The target is a cell wall hydrolase SleB domain-containing protein from a marine sediment metagenome. Its site combines a largely hydrophobic helical surface with charged side chains and neighboring loops.

Target sequence: MKQMLTLLLLSFLIASVAQAEELSDDSYCLAQNLYHEARGEHPSGVVAVGNVVLNRVQSKRFPNTICEVVKQGGQRRHKCQFSWYCDGRSDQTRDKASWQEMVWISELLLSGRIADNTDGALFYHTDGVDPYWNADMTPKMMLGVHIFY

Starting 74-residue minibinder: MTKEQAKEILEKIEKLKELIKQYIEAQEEYEEIKDTDDDEKIEEVEEELEELYMFITLVSRMIIVLLMIAKQSQ

All structures and binding outcomes here are computed, and none has been measured.

The binder's second helix makes most of the starting contacts, laying I64, V65, L66 and M68 across target P43, S44, V47, W104 and I105. Binder R61 forms a salt bridge with target E101, and E8, on the first helix, forms another with target R113.

## Mutant 1

V45→A + F55→Y probably leaves the binder binding more tightly. Position 45 makes no steady contact either way. F55 lay against target F12, whereas the more polar tyrosine grazes target Q100, which hardly explains the gain. This becomes the running best.

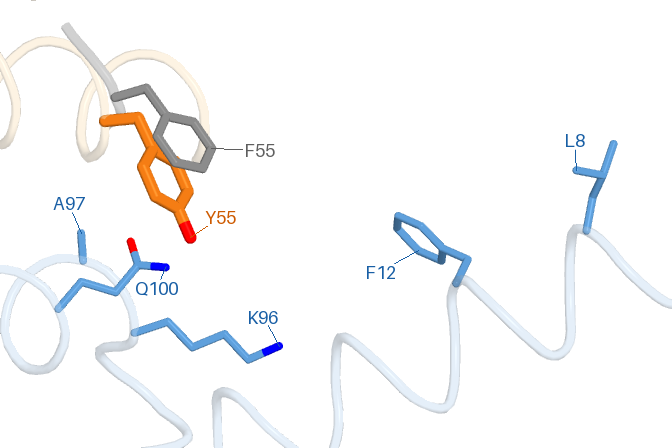
F55→Y with target F12, A97 and Q100, showing the old side chain in gray, the new in orange and target residues in blue. These views use one predicted model apiece and draw its polar contacts as dashes; the text goes by what most predictions agree on, which may be fewer bonds.

## Mutant 2

For V65→R + I69→V, predicted binding worsens sharply. V65 sat against target W104 and I105, and I69 against target I114; now no reliable pose emerges. A long, charged arginine seems ill suited to that hydrophobic surface, though shortening I69 may contribute.

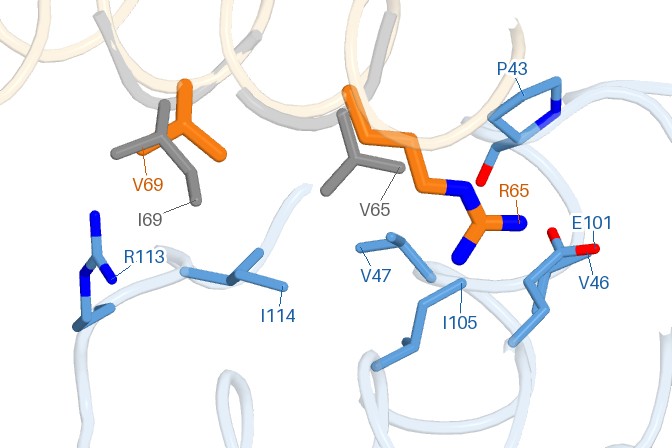
V65→R + I69→V laid onto the earlier pose, with target P43, I105 and I114.

## Mutant 3

With M54→V + Y55→S + M62→F, the target is expected to find a looser partner. V54 only grazes target A97, where methionine packed, and S55 loses touch. F62 keeps target W104 and adds E101, but that apparently cannot offset the shorter side chains.

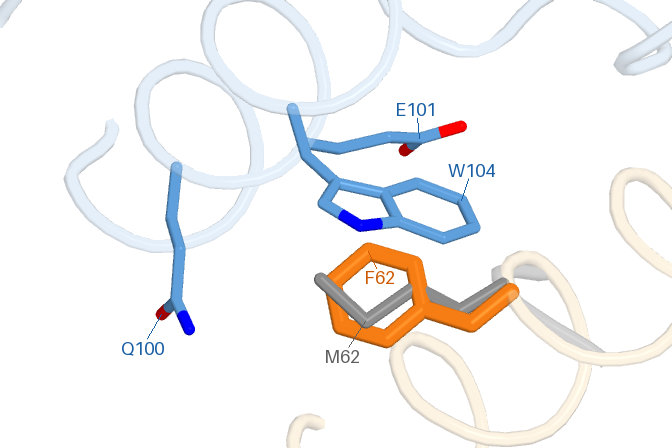
M62→F with target Q100, E101 and W104.

## Mutant 4

Modelled binding after R61→L + V65→L is far worse than that of the running best, with no convincing pose. Leucine cannot reproduce R61's salt bridge to target E101 or its hydrogen bond to the E41 backbone. The extra bulk at 65 may also crowd target W104 and I105.

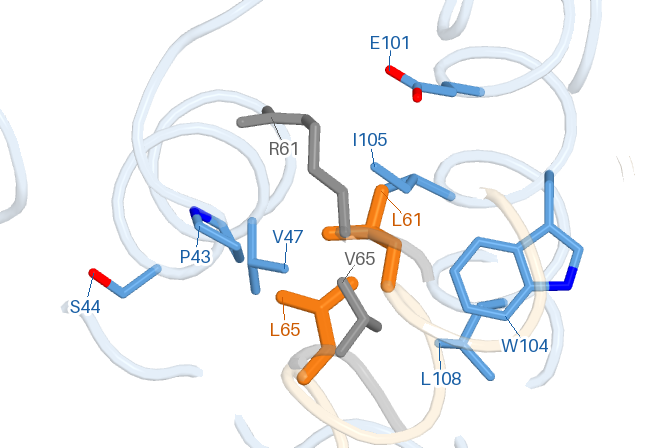
R61→L + V65→L with target P43, E101, W104 and I105.

## Mutant 5

E47→D + E48→L + L58→G is predicted to be favorable. Positions 47 and 48 have no steady contacts before or after. L58 rested on target A97, Q100 and E101, while glycine just brushes E101.

Binder K12 now reaches target W104, R61 reaches G40 and M62 reaches E101, although M54 loosens from A97 and R61 loses its backbone hydrogen bond. Removing the leucine perhaps lets the helix settle differently. All three substitutions join the running best.

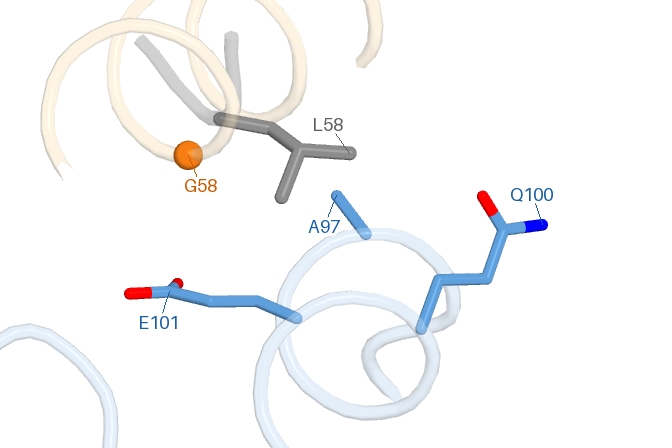
L58→G with target A97, Q100 and E101.

## Mutant 6

I64→S + I69→V + Q72→K brings a large predicted impairment. S64 still meets target P43, but binder V65 no longer does, and V69 only skims target R113 and I114. Lysine loses Q72's hydrogen bonds to the backbone of target R113 and A115. This end of the helix plausibly needs both reach and a polar anchor.

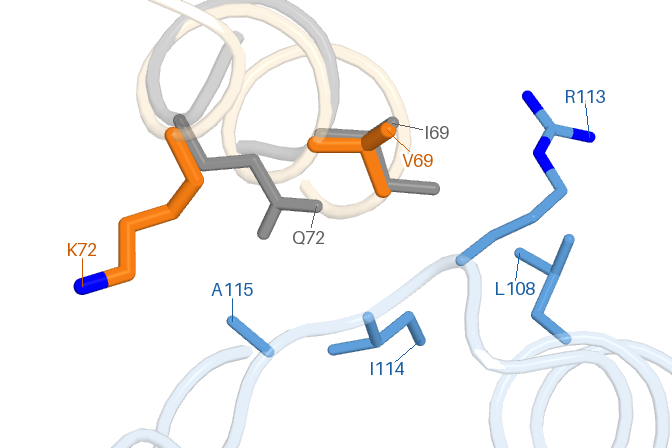
I69→V + Q72→K with target R113, I114 and A115.

## Mutant 7

A45→V + R61→H probably weakens binding. Position 45 still makes no steady contact. Histidine hydrogen-bonds to target E101 but loses the salt bridge and the G40 contact, while binder V65 and M68 leave target P43. A shorter, mostly neutral side chain seems a poor stand-in for arginine.

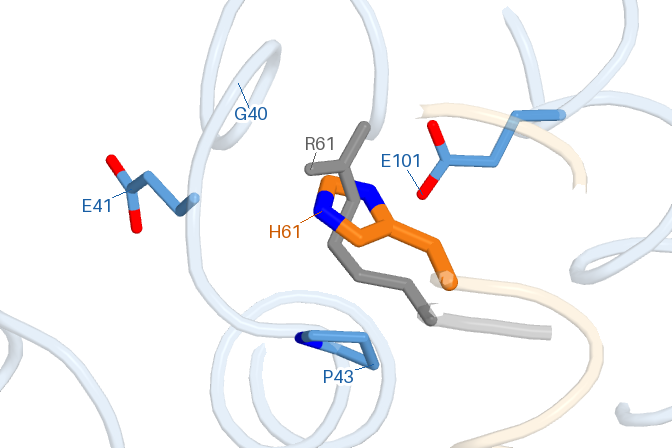
R61→H with target G40, P43 and E101.

## Mutant 8

For R61→G + V65→Y + I69→V, computed binding falls steeply and the pose becomes uncertain. Glycine removes the charge facing target E101, tyrosine puts a large ring where valine met target P43, W104 and I105, and V69 has less reach toward target I114. Any of these could be responsible.

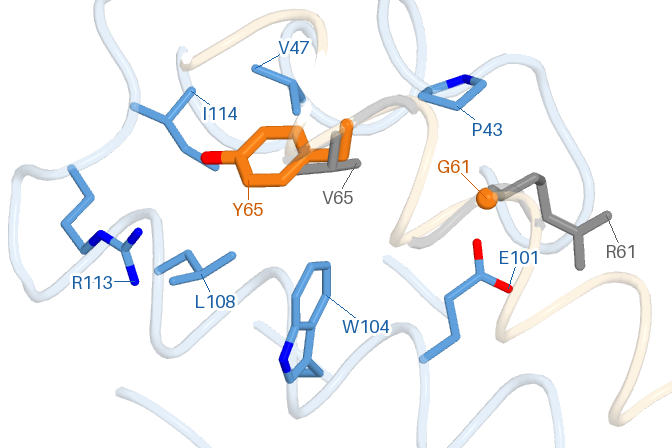
R61→G and V65→Y laid onto the earlier pose, with target P43, E101 and W104.

## Mutant 9

With E51→M + G58→L + R61→H, the target should find a much looser partner. Position 51 stays clear of the interface, and H61 again trades the salt bridge for a hydrogen bond. L58 regains target Q100 and E101, but binder K12 loses W104, M62 loses E101 and V65 loses P43. This partly reverses mutant 5, supporting the idea that position 58 is better left small.

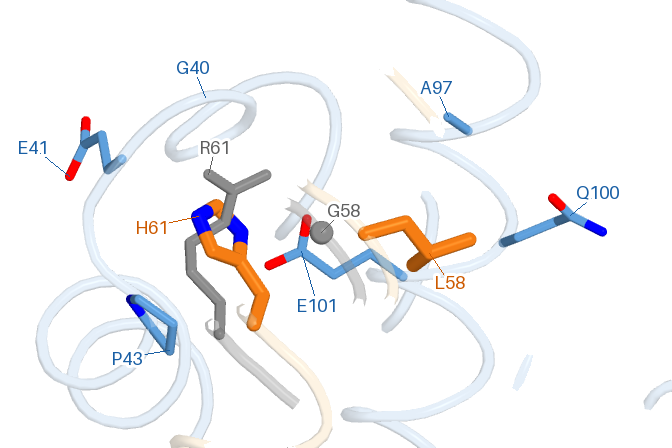
G58→L + R61→H with target P43, Q100 and E101.

## Mutant 10

Predicted binding after E50→D + R61→H is worse than that of the running best. Neither acid at 50 holds a target contact. H61 gives up target G40 and the salt bridge to E101, and binder V65 slips off target P43, making histidine the likelier cause.

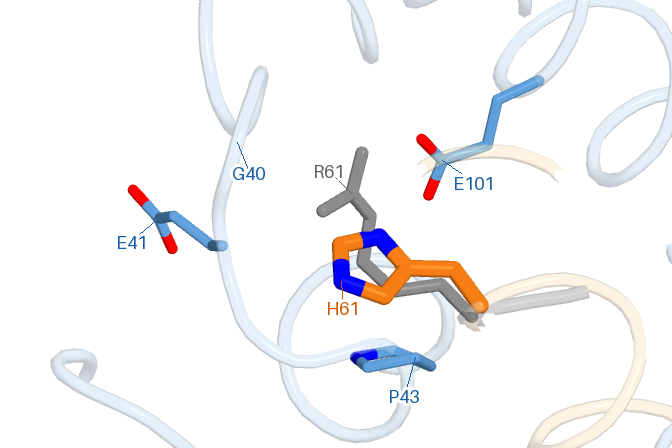
R61→H with target G40, P43 and E101, the old binder laid onto the new pose.

## Mutant 11

Y55→M + R61→K + I64→Y is computed to be strongly unfavorable. M55 only brushes target A97, where tyrosine had come to rest. K61 keeps the charge but forms no salt bridge with target E101, so arginine's shape may matter too. Y64 adds target H42, yet binder V65 and M68 lose P43, perhaps pushed away by the ring.

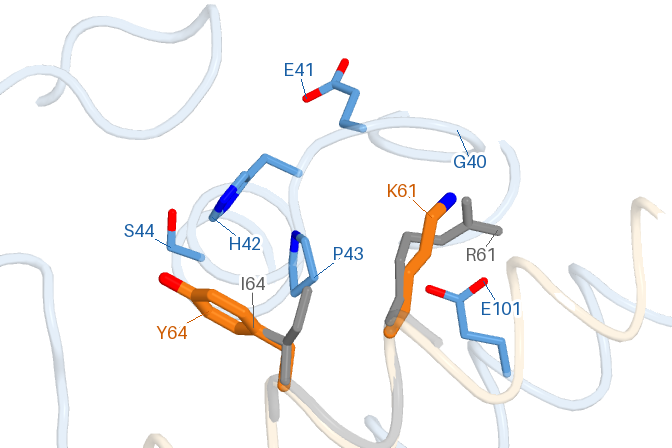
R61→K + I64→Y with target H42, P43 and E101.

## Mutant 12

Q22→E + R61→H leads to a predicted impairment. Position 22 has no steady contact before or after, and H61 repeats the losses of mutant 10. The same result beside different noncontacting substitutions points to the missing arginine, although R61→H is never tested alone.

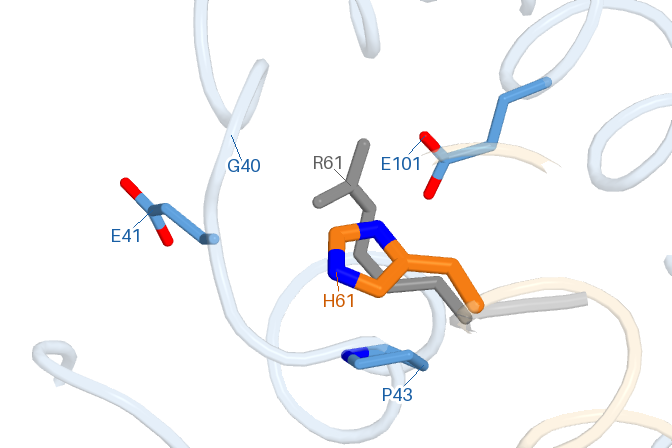
R61→H with target G40, P43 and E101, the old binder superimposed on the new pose.

## Mutant 13

E8→W + I64→L probably loosens binding greatly. Tryptophan lies against target R113 but cannot replace the salt bridge. L64 still meets target P43, while binder R61 and M68 lose it. New contacts from R61 to the target E41 backbone and from M62 to target Q100 apparently do not compensate.

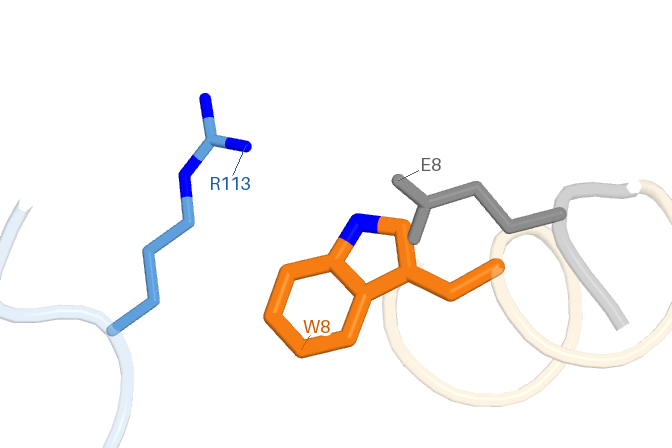
E8→W with target R113.

## Mutant 14

For E8→P + V65→R, modelled binding worsens drastically, leaving no trustworthy pose. Proline removes the charge paired with target R113 and may distort the first helix. Arginine again replaces a valine in hydrophobic surroundings, so both substitutions are suspect.

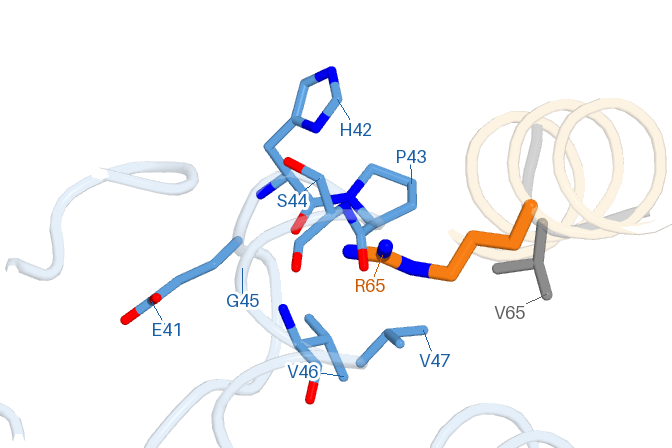
V65→R laid onto the earlier pose, with target P43, S44 and V47.

## Mutant 15

With M62→R + L66→M + I69→L, the target is expected to find a far looser partner. M62 and L66 covered target W104, and I69 met target I114; now the binder cannot be placed with confidence. Adding charge while reshaping two hydrophobic neighbors may spoil the fit.

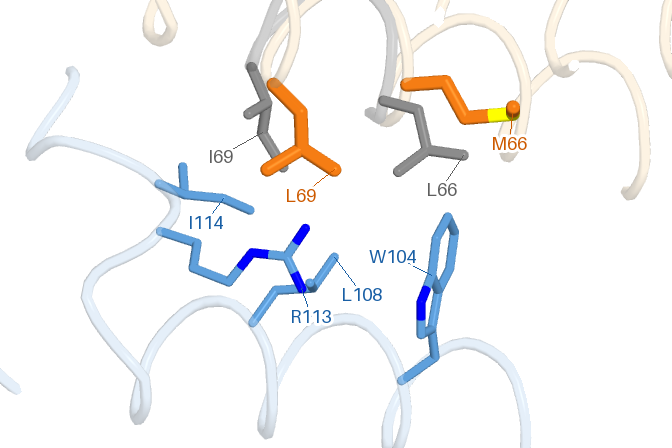
L66→M + I69→L with target W104, L108 and I114.

## Mutant 16

Computed binding after M54→V + Y55→T is far worse than that of the running best. Position 54 remains marginal, but T55 loses target A97. Binder K12 leaves target W104 and V65 leaves P43, though R61 regains its backbone hydrogen bond. Both new residues are β-branched and less suited to a helix, which may compound the lost packing.

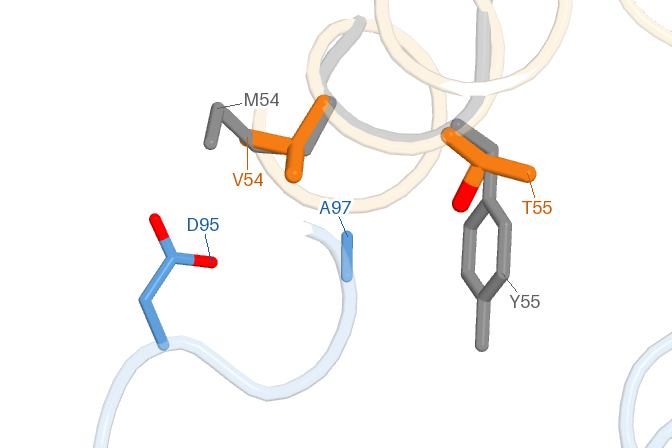
M54→V + Y55→T with target D95 and A97, the old binder laid onto the new pose.

## Mutant 17

E8→L + I64→K is predicted to be very unfavorable, and the binder adopts a different pose. L8 contacts target L108 and R113 without a salt bridge, while K64 loses target P43. Exchanging charged and hydrophobic character at both positions seems to mismatch each with its partner.

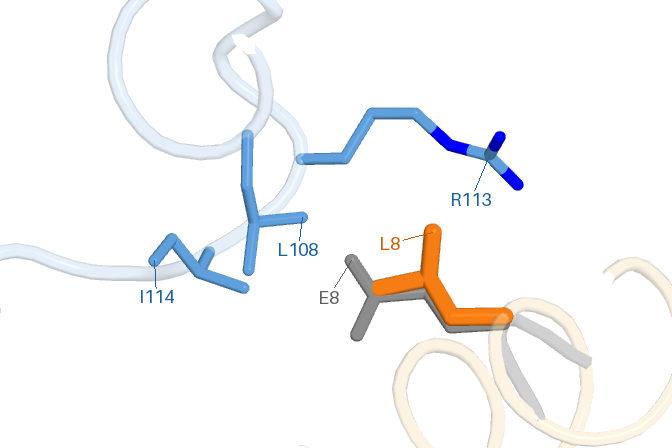
E8→L with target L108, R113 and I114, the old binder laid onto the new pose.

## Mutant 18

I64→L + L66→M produces a large modelled impairment. The new residues keep their target partners, P43 and W104, and binder R61 regains the E41 backbone bond. Yet V65 and M68 both lose P43. Hydrophobicity alone seems insufficient here, and side-chain shape likely matters.

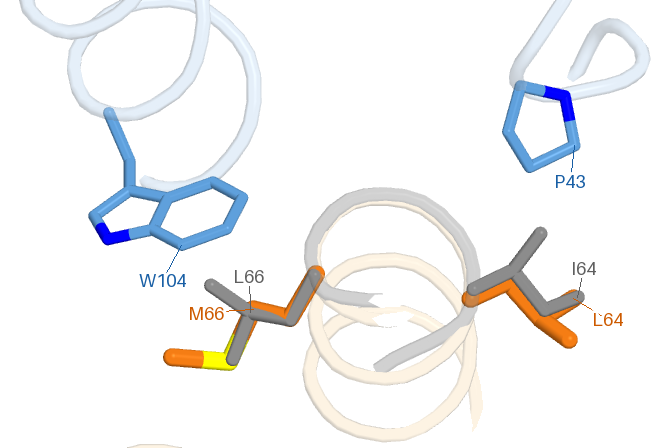
I64→L + L66→M with target P43 and W104.

## Mutant 19

K15→I + M54→H probably leaves binding about as tight. I15 meets target I14, where lysine had no steady contact, and H54 turns a glancing touch into a hydrogen bond with target D95. The pose shifts, perhaps offsetting these gains, and neither substitution is kept.

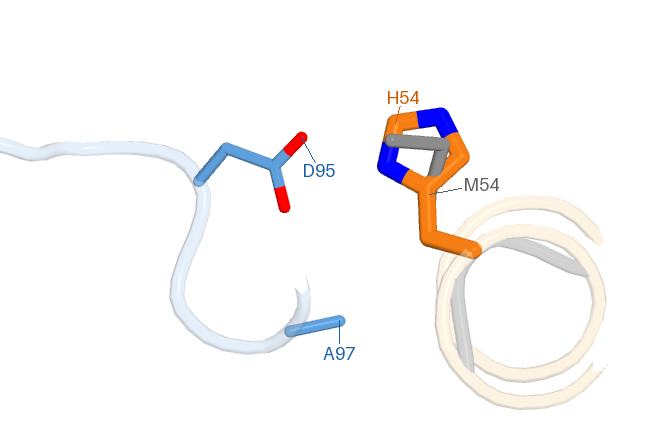
M54→H with target D95 and A97, the old binder laid onto the new pose.

## What the target wants

The best design is mutant 5, carrying V45→A + E47→D + E48→L + F55→Y + L58→G. Its interface is confidently modelled, and it is predicted to bind better than the start.

Final sequence: MTKEQAKEILEKIEKLKELIKQYIEAQEEYEEIKDTDDDEKIEEAEDLLEELYMYITGVSRMIIVLLMIAKQSQ

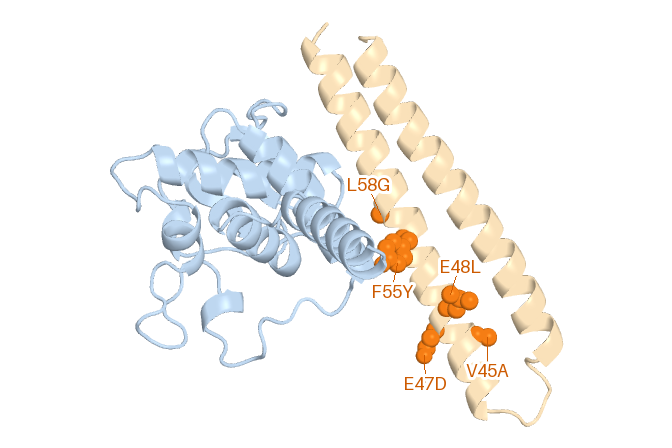
The final complex, with the target pale blue, the binder pale orange and side chains that differ from the start as orange spheres.

The predictions favor a closely fitted hydrophobic face on the binder: I64 and M68 at target P43, a compact V65 against P43, W104 and I105, M62 and L66 over W104, and I69 at I114. Around it they favor arginine at 61 for target E101, glutamate at 8 for target R113, and glutamine at 72 for the backbone of that loop. Tyrosine at 55 beside target A97 and glycine at 58 go with better predicted binding, as does binder K12 reaching target W104.

They disfavor larger residues at 65, added charge on the hydrophobic face, short polar residues at 55, and losing either salt bridge. Even conservative exchanges around target P43 and W104 fare poorly. Because every mutant combines substitutions, these preferences for individual positions remain inferences.